# Nanobody mutations against a Bacillota S4 domain protein

The target was an RNA-binding S4 domain-containing protein from Bacillota.

Target sequence: MTKEEQILCKHLLDLAQNAYQRDCTVFSNFLNLNEQDVFLSIVDQLPPVTYVLDGGYPLAERKQVYFSPIGAGLFAQAPLYYQAYEEQIGNLFLNVVEIQPRSAKFAEMLTHRDYLGAILNLGIVRGKLGDLILEKNSCKVICVEEISDYIVNNLERVRHTPVRCEKIPMQAFEYVPKQKEIRGSIASERLDAMIGLAFRTSRTKMTGLIAGEKVFVNGKMITSNSYTLKEGDIVSVRGFGKFSYYGKENQTKKGRYFVRLGVYE

Starting nanobody, numbered sequentially along the chain: EVQLVESGGGLVQAGGSLRLSCAASGFTVSSYIMGWYRQAPGKQRVVVASINTSGDIKYANSVKGRFTISRDNAKNTVYLQMNSLKPEDTAVYYCARLVVLPDGSIISWGQGTQVTVSS

Modelled complex:
């Protein structure tokens, strides 16, 4: 655990303690996938609170953690509480800001980095921003209500392109990342086998990618070829893409399993 | 000292109406995002409606068109008008204040008021 991760843990424990002591709901800034995994590693140290991770939509990568005081036994049911709060909590405290060039005819090609940089130059810290969803001629930014108003009132251009910004209520926002379903047969739920299946590439190349520190599972770098995936894991491979593992299906005659993957497009 | 005191709950027949009040003290309601939440027996607390500092209003889909949130700045009070009530609306209703901070956010809760809708 790095020093930065230790600082995060202390901060999240302090937020949880505040919720418990003050009998209120306390929630963090947006956490990336690795920070969420770090949080999940310390849930056994929480005071008597429930928690929910929510980023505004089902497949959000950046999520806030919400802490609320409740009765005994809460942390033992963490996966259940997560599902119960996710959509409802995020939908009414979050907005989407749609950022569009004022004139599409003369708009430069803008990247995710360009939009993020422009927002950060307003003095907004990254932790106040959820996912940035880049579209052909726009960007949609998930953020808390107060930050959304600030962006709409103050963001006038991205790089050299004049823009306009509009709030979209989270209740009206519907985004499901497009995935190509891939099914295949494997002998085990190994990371190297899944990457090979997802991207239809040689094991030699996959071994190099994992050993080369280019593979992340739920935001955490993994260097073991034999790492075992679990249902719900999200795997990112630099240079290739990202996929979700949806679990095993029927077992074949030869002790292999059919598995389902969703490769992000 | 920040306090949120709900009132106006009770027993009502399906199709009836109730008006909930949240009297706030220790802060000015127009300076914060205010909301109503509800918690049914054995379930988690969920948001019903909110009103931001600019007066923009949001509703949960299950209550849209039936419930109206409003505030009276002179009385420092937030209201929830509930019309066309259904048995599914039976819950404890909580007034809430959201405070956005640099390192996180806080939702402060009132004590709650029971609403029971009979068929």
């Amino acid at each position: 655990m790095t020093k930065e991760e230790q600082i995060l843990c202390k901060h999240l424990l302090d937020l949880a303690q505040n919720a418990y002591q003050r009998d209120c709901t306390v929630f963090s800034n947006f956490l990336n996938l690795n920070e969420q995994d770090v949080f999940l590693s310390i849930v056994d140290q929480l005071p008597p609170v429930t928690y929910v991770l929510d980023g505004g939509y089902p497949l959000a990568e950046r999520k806030q953690v919400y802490f609320s005081p409740i009765g005994a036994g809460l942390f033992a049911q963490a996966p259940l509480y997560y599902q119960a709060y996710e959509e409802q909590i995020g939908n009414l405290f979050l907005n989407v800001v749609e950022i569009q060039p004022r004139s599409a005819k003369f708009a430069e090609m803008l990247t995710h980095r360009d939009y993020l940089g422009a927002i950060l130059n307003l003095g907004i810290v990254r932790g106040k921003l959820g996912d940035l969803i880049l579209e052909k001629n726009s960007c949609k930014v998930i953020c808390v209500e107060e930050i959304s108003d600030y962006i709409v009132n103050n963001l006038e251009r991205v790089r050299h392109t004049p823009v306009r910004c509009e709030k979209i209520p989270m209740q009206a926002f519907e985004y499901v990342p497009k995935q190509k379903e891939i099914r295949g047969s494997i002998a085990s739920e190994r990371l190297d086998a899944m990457i090979g299946l997802a991207f239809r590439t040689s094991r030699t190349k996959m071994t190099g990618l994992i050993a080369g520190e280019k593979v992340f599972v739920n935001g955490k770098m993994i260097t073991s070829n034999s790492y075992t995936l679990k249902e719900g894991d999200i795997v990112s491979v630099r240079g290739f893409g990202k996929f979700s593992y949806y679990g095993k299906e029927n077992q074949t005659k030869k002790g292999r399993y059919f598995v389902r993957l969703g490769v992000y497009e | 000292e920040v306090q949120l005191v709900e009132s106006g709950g009770g027993l009502v027949q399906a199709g009836g109406s109730l008006r909930l009040s949240c009297a706030a003290s220790g802060f000015t309601v127009s300076s914060y995002i205010m909301g109503w939440y509800r918690q049914a027996p054995g379930k988690q607390r969920v948001v019903v409606a909110s009103i931001n500092t600019s007066g923009d209003i949001k509703y949960a889909n299950s209550v849209k068109g039936r419930f109206t949130i409003s505030r009276d700045n002179a009385k420092n009070t937030v209201y929830l008008q509930m019309n066309s009530l259904k048995p599914e609306d039976t819950a404890v209703y909580y007034c809430a204040r959201l405070v956005v901070l640099p390192d996180g956010s806080i939702i402060s809760w009132g004590q709650g008021t029971q609403v029971t809708v009979s068929s």

All structures and effects on binding were computed from predicted models of the interface, and none was measured.

## 1. Ser105Trp

Ser105Trp, in CDR3, left predicted binding essentially unchanged. Serine had lain against target Phe27, their backbones hydrogen-bonded. Tryptophan kept both interactions and also reached target Ser28, Asn29, Gln64, Lys128 and Val144. Losses elsewhere may have offset this: binder Tyr37 left target Phe93, and binder Pro102 lost its backbone bond to target Asn29. The starting design remained the current lead.

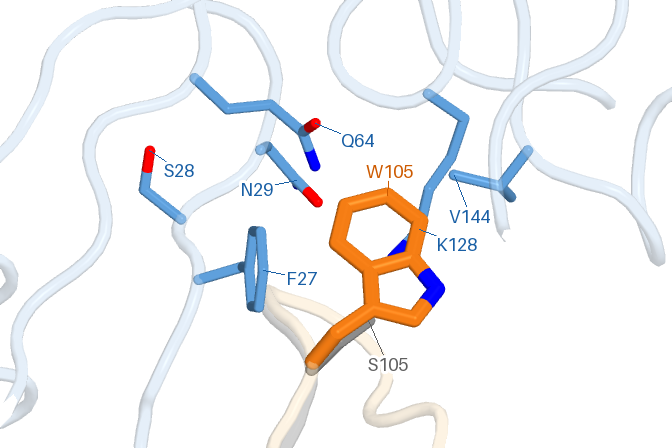
Ser105Trp, with the old side chain gray, the new one orange, and target Phe27, Ser28, Asn29, Gln64, Lys128 and Val144 blue. In every panel, a dashed line is a polar contact in that particular model; a bond that most other predictions lack is treated as absent in the text.

## 2. Asn52His and Val100Lys

Combining Asn52His in CDR2 with Val100Lys in CDR3 greatly reduced predicted binding. Asn52 had hydrogen-bonded to target Glu145, while Val100 only grazed target Lys128 and Glu146. The variant could not be placed reliably. Histidine's bulk or a positive charge near Lys128 could have been responsible, but their effects were not separated.

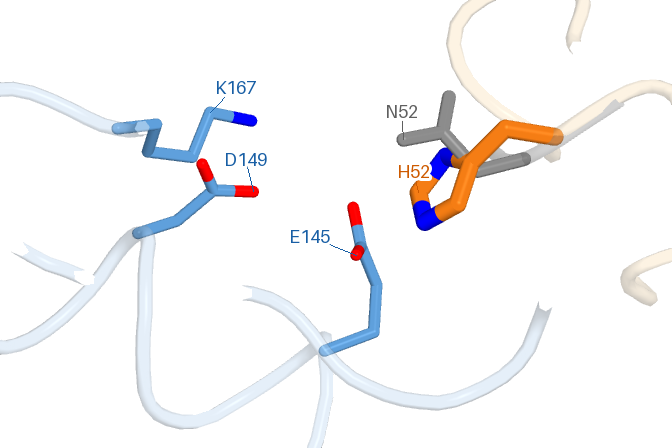
Asn52His with target Glu145, Asp149 and Lys167.

## 3. Val100Ile and Pro102Glu

The CDR3 mutations Val100Ile and Pro102Glu greatly improved predicted binding. Isoleucine, one carbon larger than valine, turned a glancing contact into packing against target Phe93, Val144, Glu145 and Glu146. Glu102 kept proline's backbone hydrogen bond to target Asn29 and added one to Lys128, and binder Gly104 also bonded to Asn29. Binder Leu98 and Ile107 lost their packing against target Phe27 and Thr25, respectively. Fuller packing and a loop freed from proline may both have helped. This variant became the current lead.

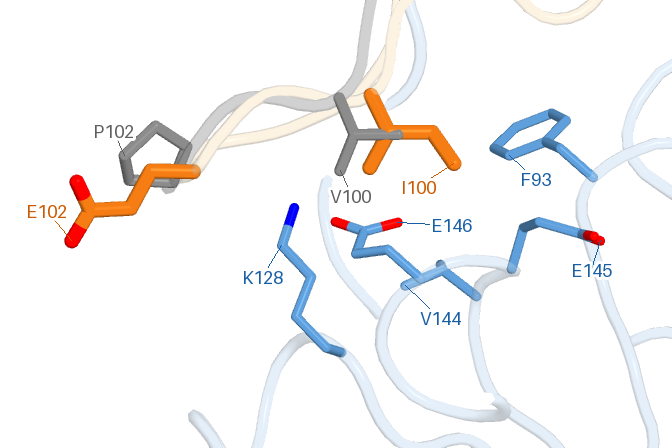
Val100Ile and Pro102Glu with target Phe93, Lys128, Val144, Glu145 and Glu146.

## 4. Ser54Arg

With Ser54Arg in CDR2, predicted binding was sharply reduced. Serine had made no consistent target contact, and the variant gave no dependable model of the complex, so the contacts did not explain the loss.

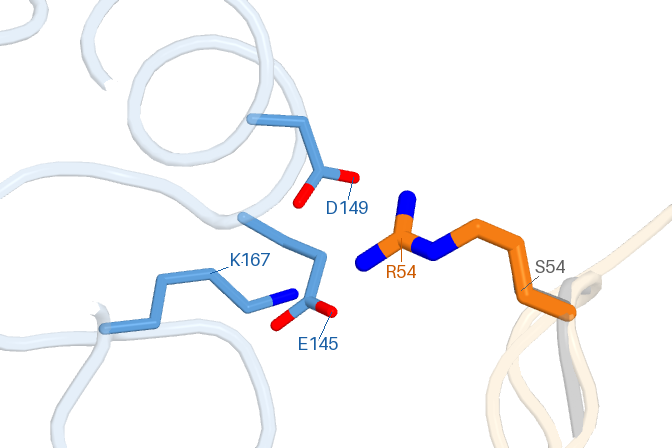
Ser54Arg laid onto the earlier design's pose, with target Glu145, Asp149 and Lys167.

## 5. Ile106Thr

Ile106Thr, in CDR3, reduced predicted binding. Isoleucine had covered target Cys24 and Val26, whereas threonine reached only Cys24. Binder Asn61 also lost its hydrogen bond to target Glu86, and binder Ile100 its contact with target Glu146. A polar hydroxyl probably suited the nonpolar patch at Cys24 less well than a hydrocarbon side chain.

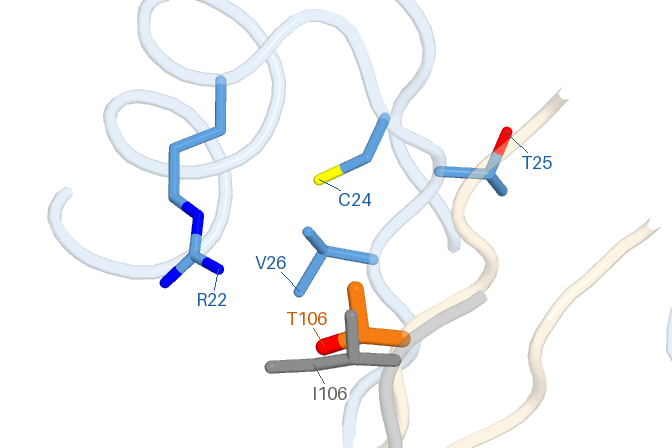
Ile106Thr with target Arg22, Cys24, Thr25 and Val26.

## 6. Leu98Asn and Ser105Glu

A variant carrying Leu98Asn and Ser105Glu, both in CDR3, showed greatly reduced predicted binding. Leu98 had rested on target Phe93, and Ser105 on Phe27 and Phe93. No reliable arrangement emerged for the variant. Polar and charged groups plausibly matched these aromatic rings poorly, though neither mutation could be blamed alone.

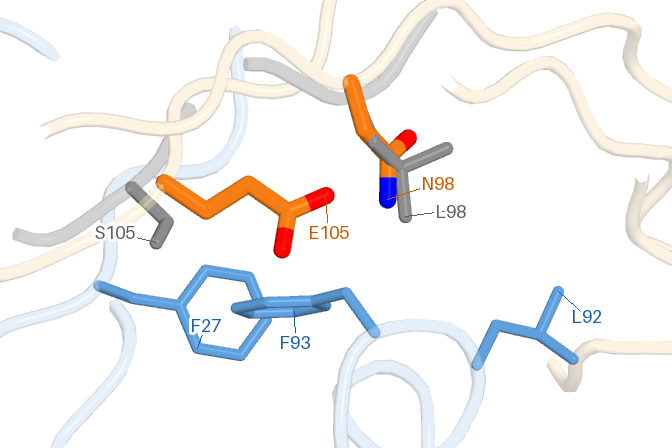
Leu98Asn and Ser105Glu laid onto the earlier design's pose, with target Phe27, Leu92 and Phe93.

## 7. Asn52Ser and Ile100Val

When Asn52Ser in CDR2 accompanied the CDR3 reversion Ile100Val, predicted binding was strongly reduced. Serine touched target Glu145 without asparagine's hydrogen bond. Valine kept contact with target Glu146 but gave up Phe93, Val144 and Glu145. From this variant alone, either loss could have explained the result.

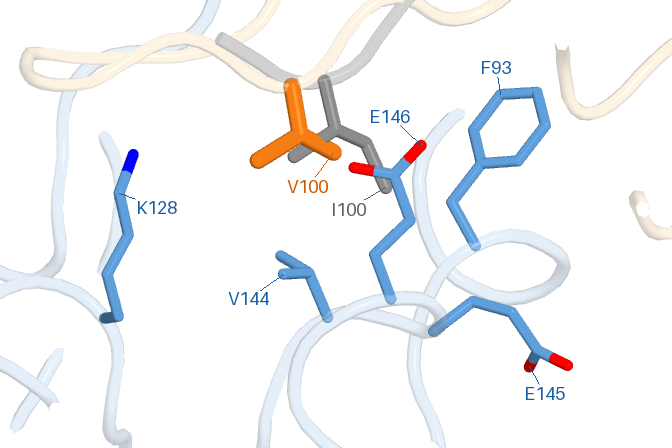
Ile100Val with target Phe93, Lys128, Val144, Glu145 and Glu146.

## 8. Ser50Tyr

Ser50Tyr, in CDR2, caused a large reduction in predicted binding. Tyrosine preserved serine's packing against target Leu92 and added hydrogen bonds to its backbone and to target Glu145. However, binder Lys58 lost its bonds to the backbones of target Leu92 and Leu94. The ring may have displaced a lysine whose interactions were worth more than the new ones.

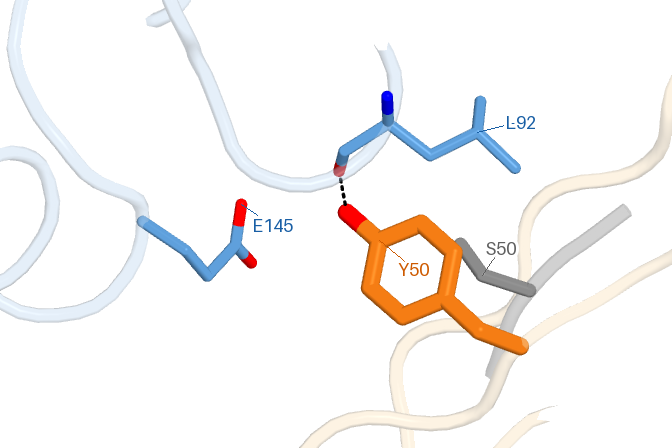
Ser50Tyr with target Leu92 and Glu145.

## 9. Ile33Val and Ile107Ala

Together, Ile33Val in CDR1 and Ile107Ala in CDR3 greatly reduced predicted binding. Ile33 had leaned on target Glu145, while Ile107 touched target Phe27 and paired its backbone with Thr25. The variant's position on the target was uncertain. Shortening both side chains probably removed supporting packing, with each mutation's share unknown.

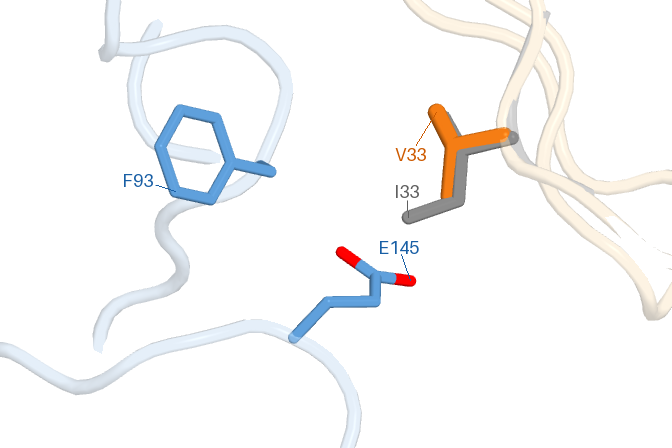
Ile33Val laid onto the earlier design's pose, with target Phe93 and Glu145.

## 10. Ser105Gly

Ser105Gly, in CDR3, improved predicted binding. Glycine gave up serine's packing against target Phe27 and Phe93 but kept the backbone bond to Phe27. Binder Leu98 regained target Phe27 and binder Ile107 regained its packing against target Thr25, although other contacts lapsed, including binder Ile100 with target Val144. Glycine may have let its neighbors settle against the target strand. This variant became the current lead.

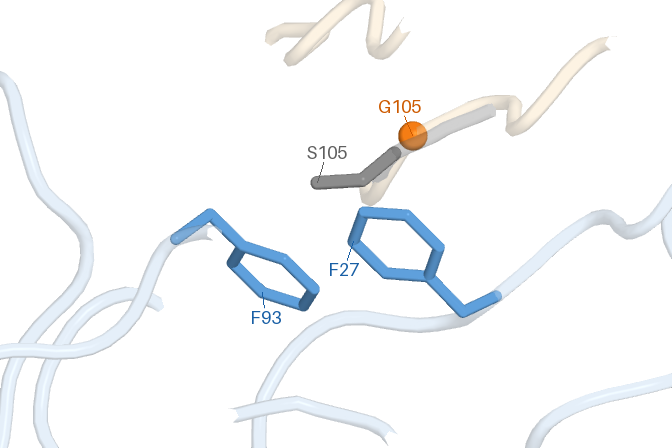
Ser105Gly with target Phe27 and Phe93.

## 11. Gly105Ile

With Gly105Ile at the same position, predicted binding was reduced. Isoleucine retained the backbone bond and added packing against target Phe27 and Phe93. Despite further gains elsewhere, binder Leu98 and Ile107 lost the contacts they had just recovered, suggesting that the branched side chain competed with its neighbors.

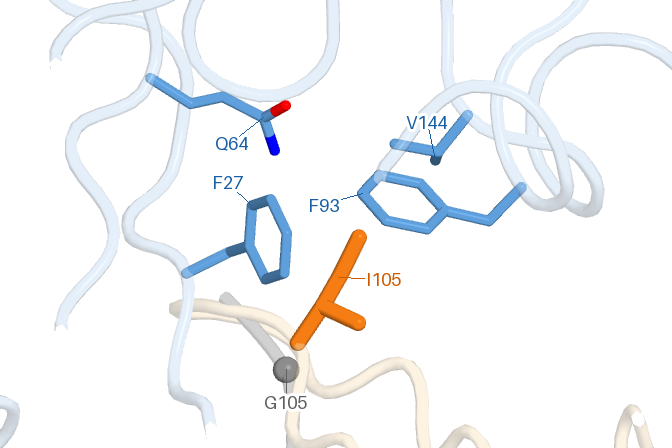
Gly105Ile with target Phe27, Gln64, Phe93 and Val144.

## 12. Asn52Ser

On its own, Asn52Ser in CDR2 left predicted binding about the same, and it was not kept. The hydrogen bond to target Glu145 gave way to a faint contact, while binder Ile100 gained target Val144 and binder Ile107 gained target Ile89. That bond appeared dispensable, pointing to Ile100Val as the likelier cause of the loss in variant 7, although the lead had since changed.

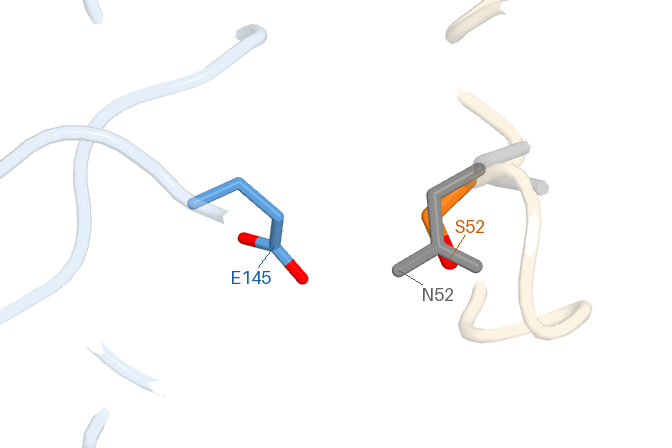
Asn52Ser with target Glu145.

## 13. Ile106Val

Ile106Val, in CDR3, made no appreciable difference to predicted binding, so the current lead stood. Valine touched target Cys24 as isoleucine had, and binder Ile107 picked up target Ile89. Since valine and threonine are similar in shape, the earlier loss here probably reflected polarity more than size.

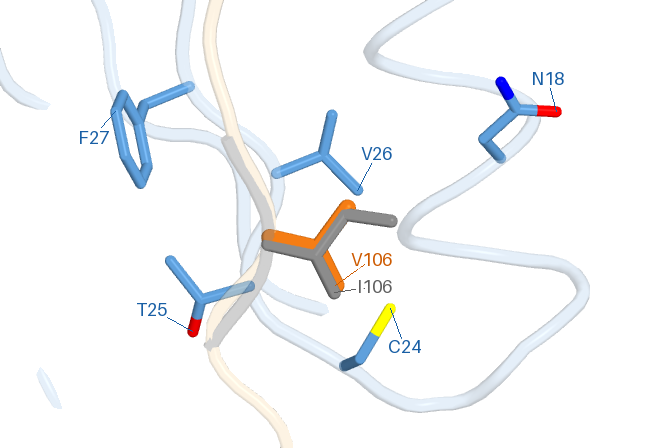
Ile106Val with target Asn18, Cys24, Thr25, Val26 and Phe27.

## 14. Gly105Leu

Gly105Leu, in CDR3, sharply reduced predicted binding. Like isoleucine, leucine kept the backbone bond and lay against target Phe27 and Phe93, while binder Leu98 and Ile107 lost packing against target Phe27 and Thr25. Binder Trp109 also left target Leu74, and new contacts with target Ile89 and Val26 did not compensate. Tryptophan at 105 had been tolerated in the starting design without these losses, so disturbed neighbors seemed a better explanation than bulk alone.

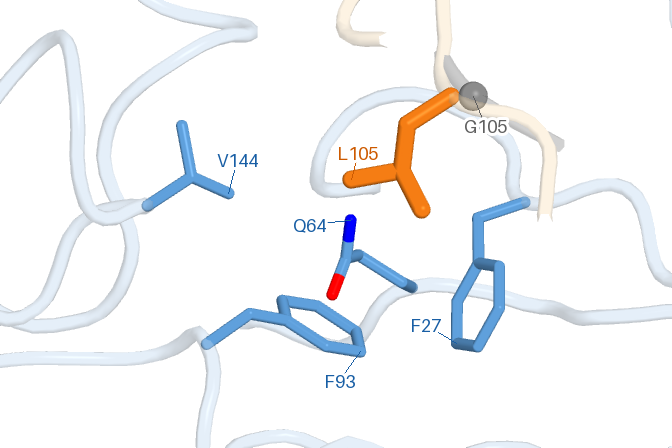
Gly105Leu with target Phe27, Gln64, Phe93 and Val144.

## 15. Asn52Ser and Ile106Val

Pairing Asn52Ser in CDR2 with Ile106Val in CDR3 left predicted binding roughly unchanged. Serine touched target Glu145 without a hydrogen bond, and valine stayed against target Cys24. Additional contacts with target Ile89 and Ala76 brought no evident benefit, and neither mutation was carried forward.

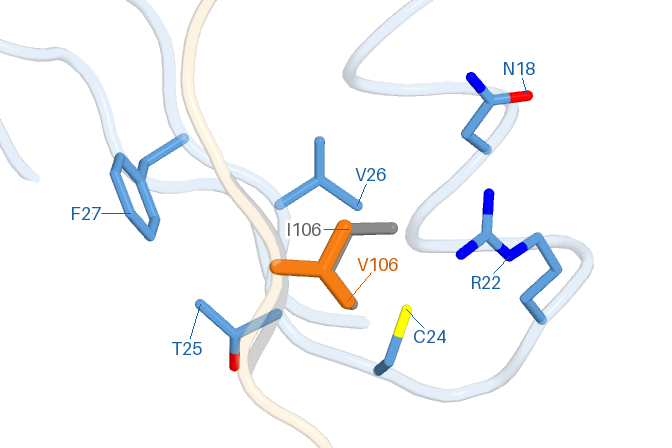
Ile106Val with target Asn18, Arg22, Cys24, Thr25, Val26 and Phe27.

## The resulting design and what the predictions favored

The best design was variant 10, carrying Val100Ile, Pro102Glu and Ser105Gly. Its predicted binding was greatly improved over the start, and its interface was modelled with confidence.

Final nanobody: EVQLVESGGGLVQAGGSLRLSCAASGFTVSSYIMGWYRQAPGKQRVVVASINTSGDIKYANSVKGRFTISRDNAKNTVYLQMNSLKPEDTAVYYCARLVILEDGGIISWGQGTQVTVSS

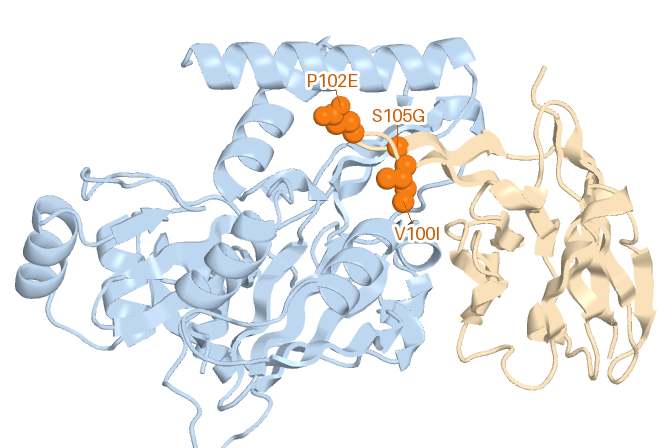
The whole final complex, with the target pale blue, the binder pale orange and the side chains that differ from the start as orange spheres.

The predictions favored a CDR3 held by backbone hydrogen bonds: binder positions 105 and 107 paired with target Phe27 and Thr25, while positions 101, 102 and 104 engaged target Lys128 or Asn29. Nonpolar side chains surrounded these bonds, with binder Leu98 on target Phe27 and Phe93, binder Ile107 on Thr25 and Phe27, and isoleucine or valine at 106 on target Cys24. Glycine was preferred at 105. Isoleucine appeared preferable to valine at 100, although its gain came together with Glu102 and its packing was not evident in the final model.

Outside CDR3, binder Ile33, Tyr37 and the small Ser50 covered target Leu92, and binder Lys58 formed a salt bridge with target Glu145 and hydrogen bonds with Leu94 and Asn95. Position 52 accepted asparagine or serine.

The predictions disfavored tyrosine at binder position 50, arginine at 54, isoleucine or leucine at 105, and threonine at 106. They also disfavored, as pairs, His52 with Lys100, Asn98 with Glu105, and Val33 with Ala107. Larger side chains at 50 and 105 added contacts without improving predicted binding, apparently because they cost other binder residues theirs.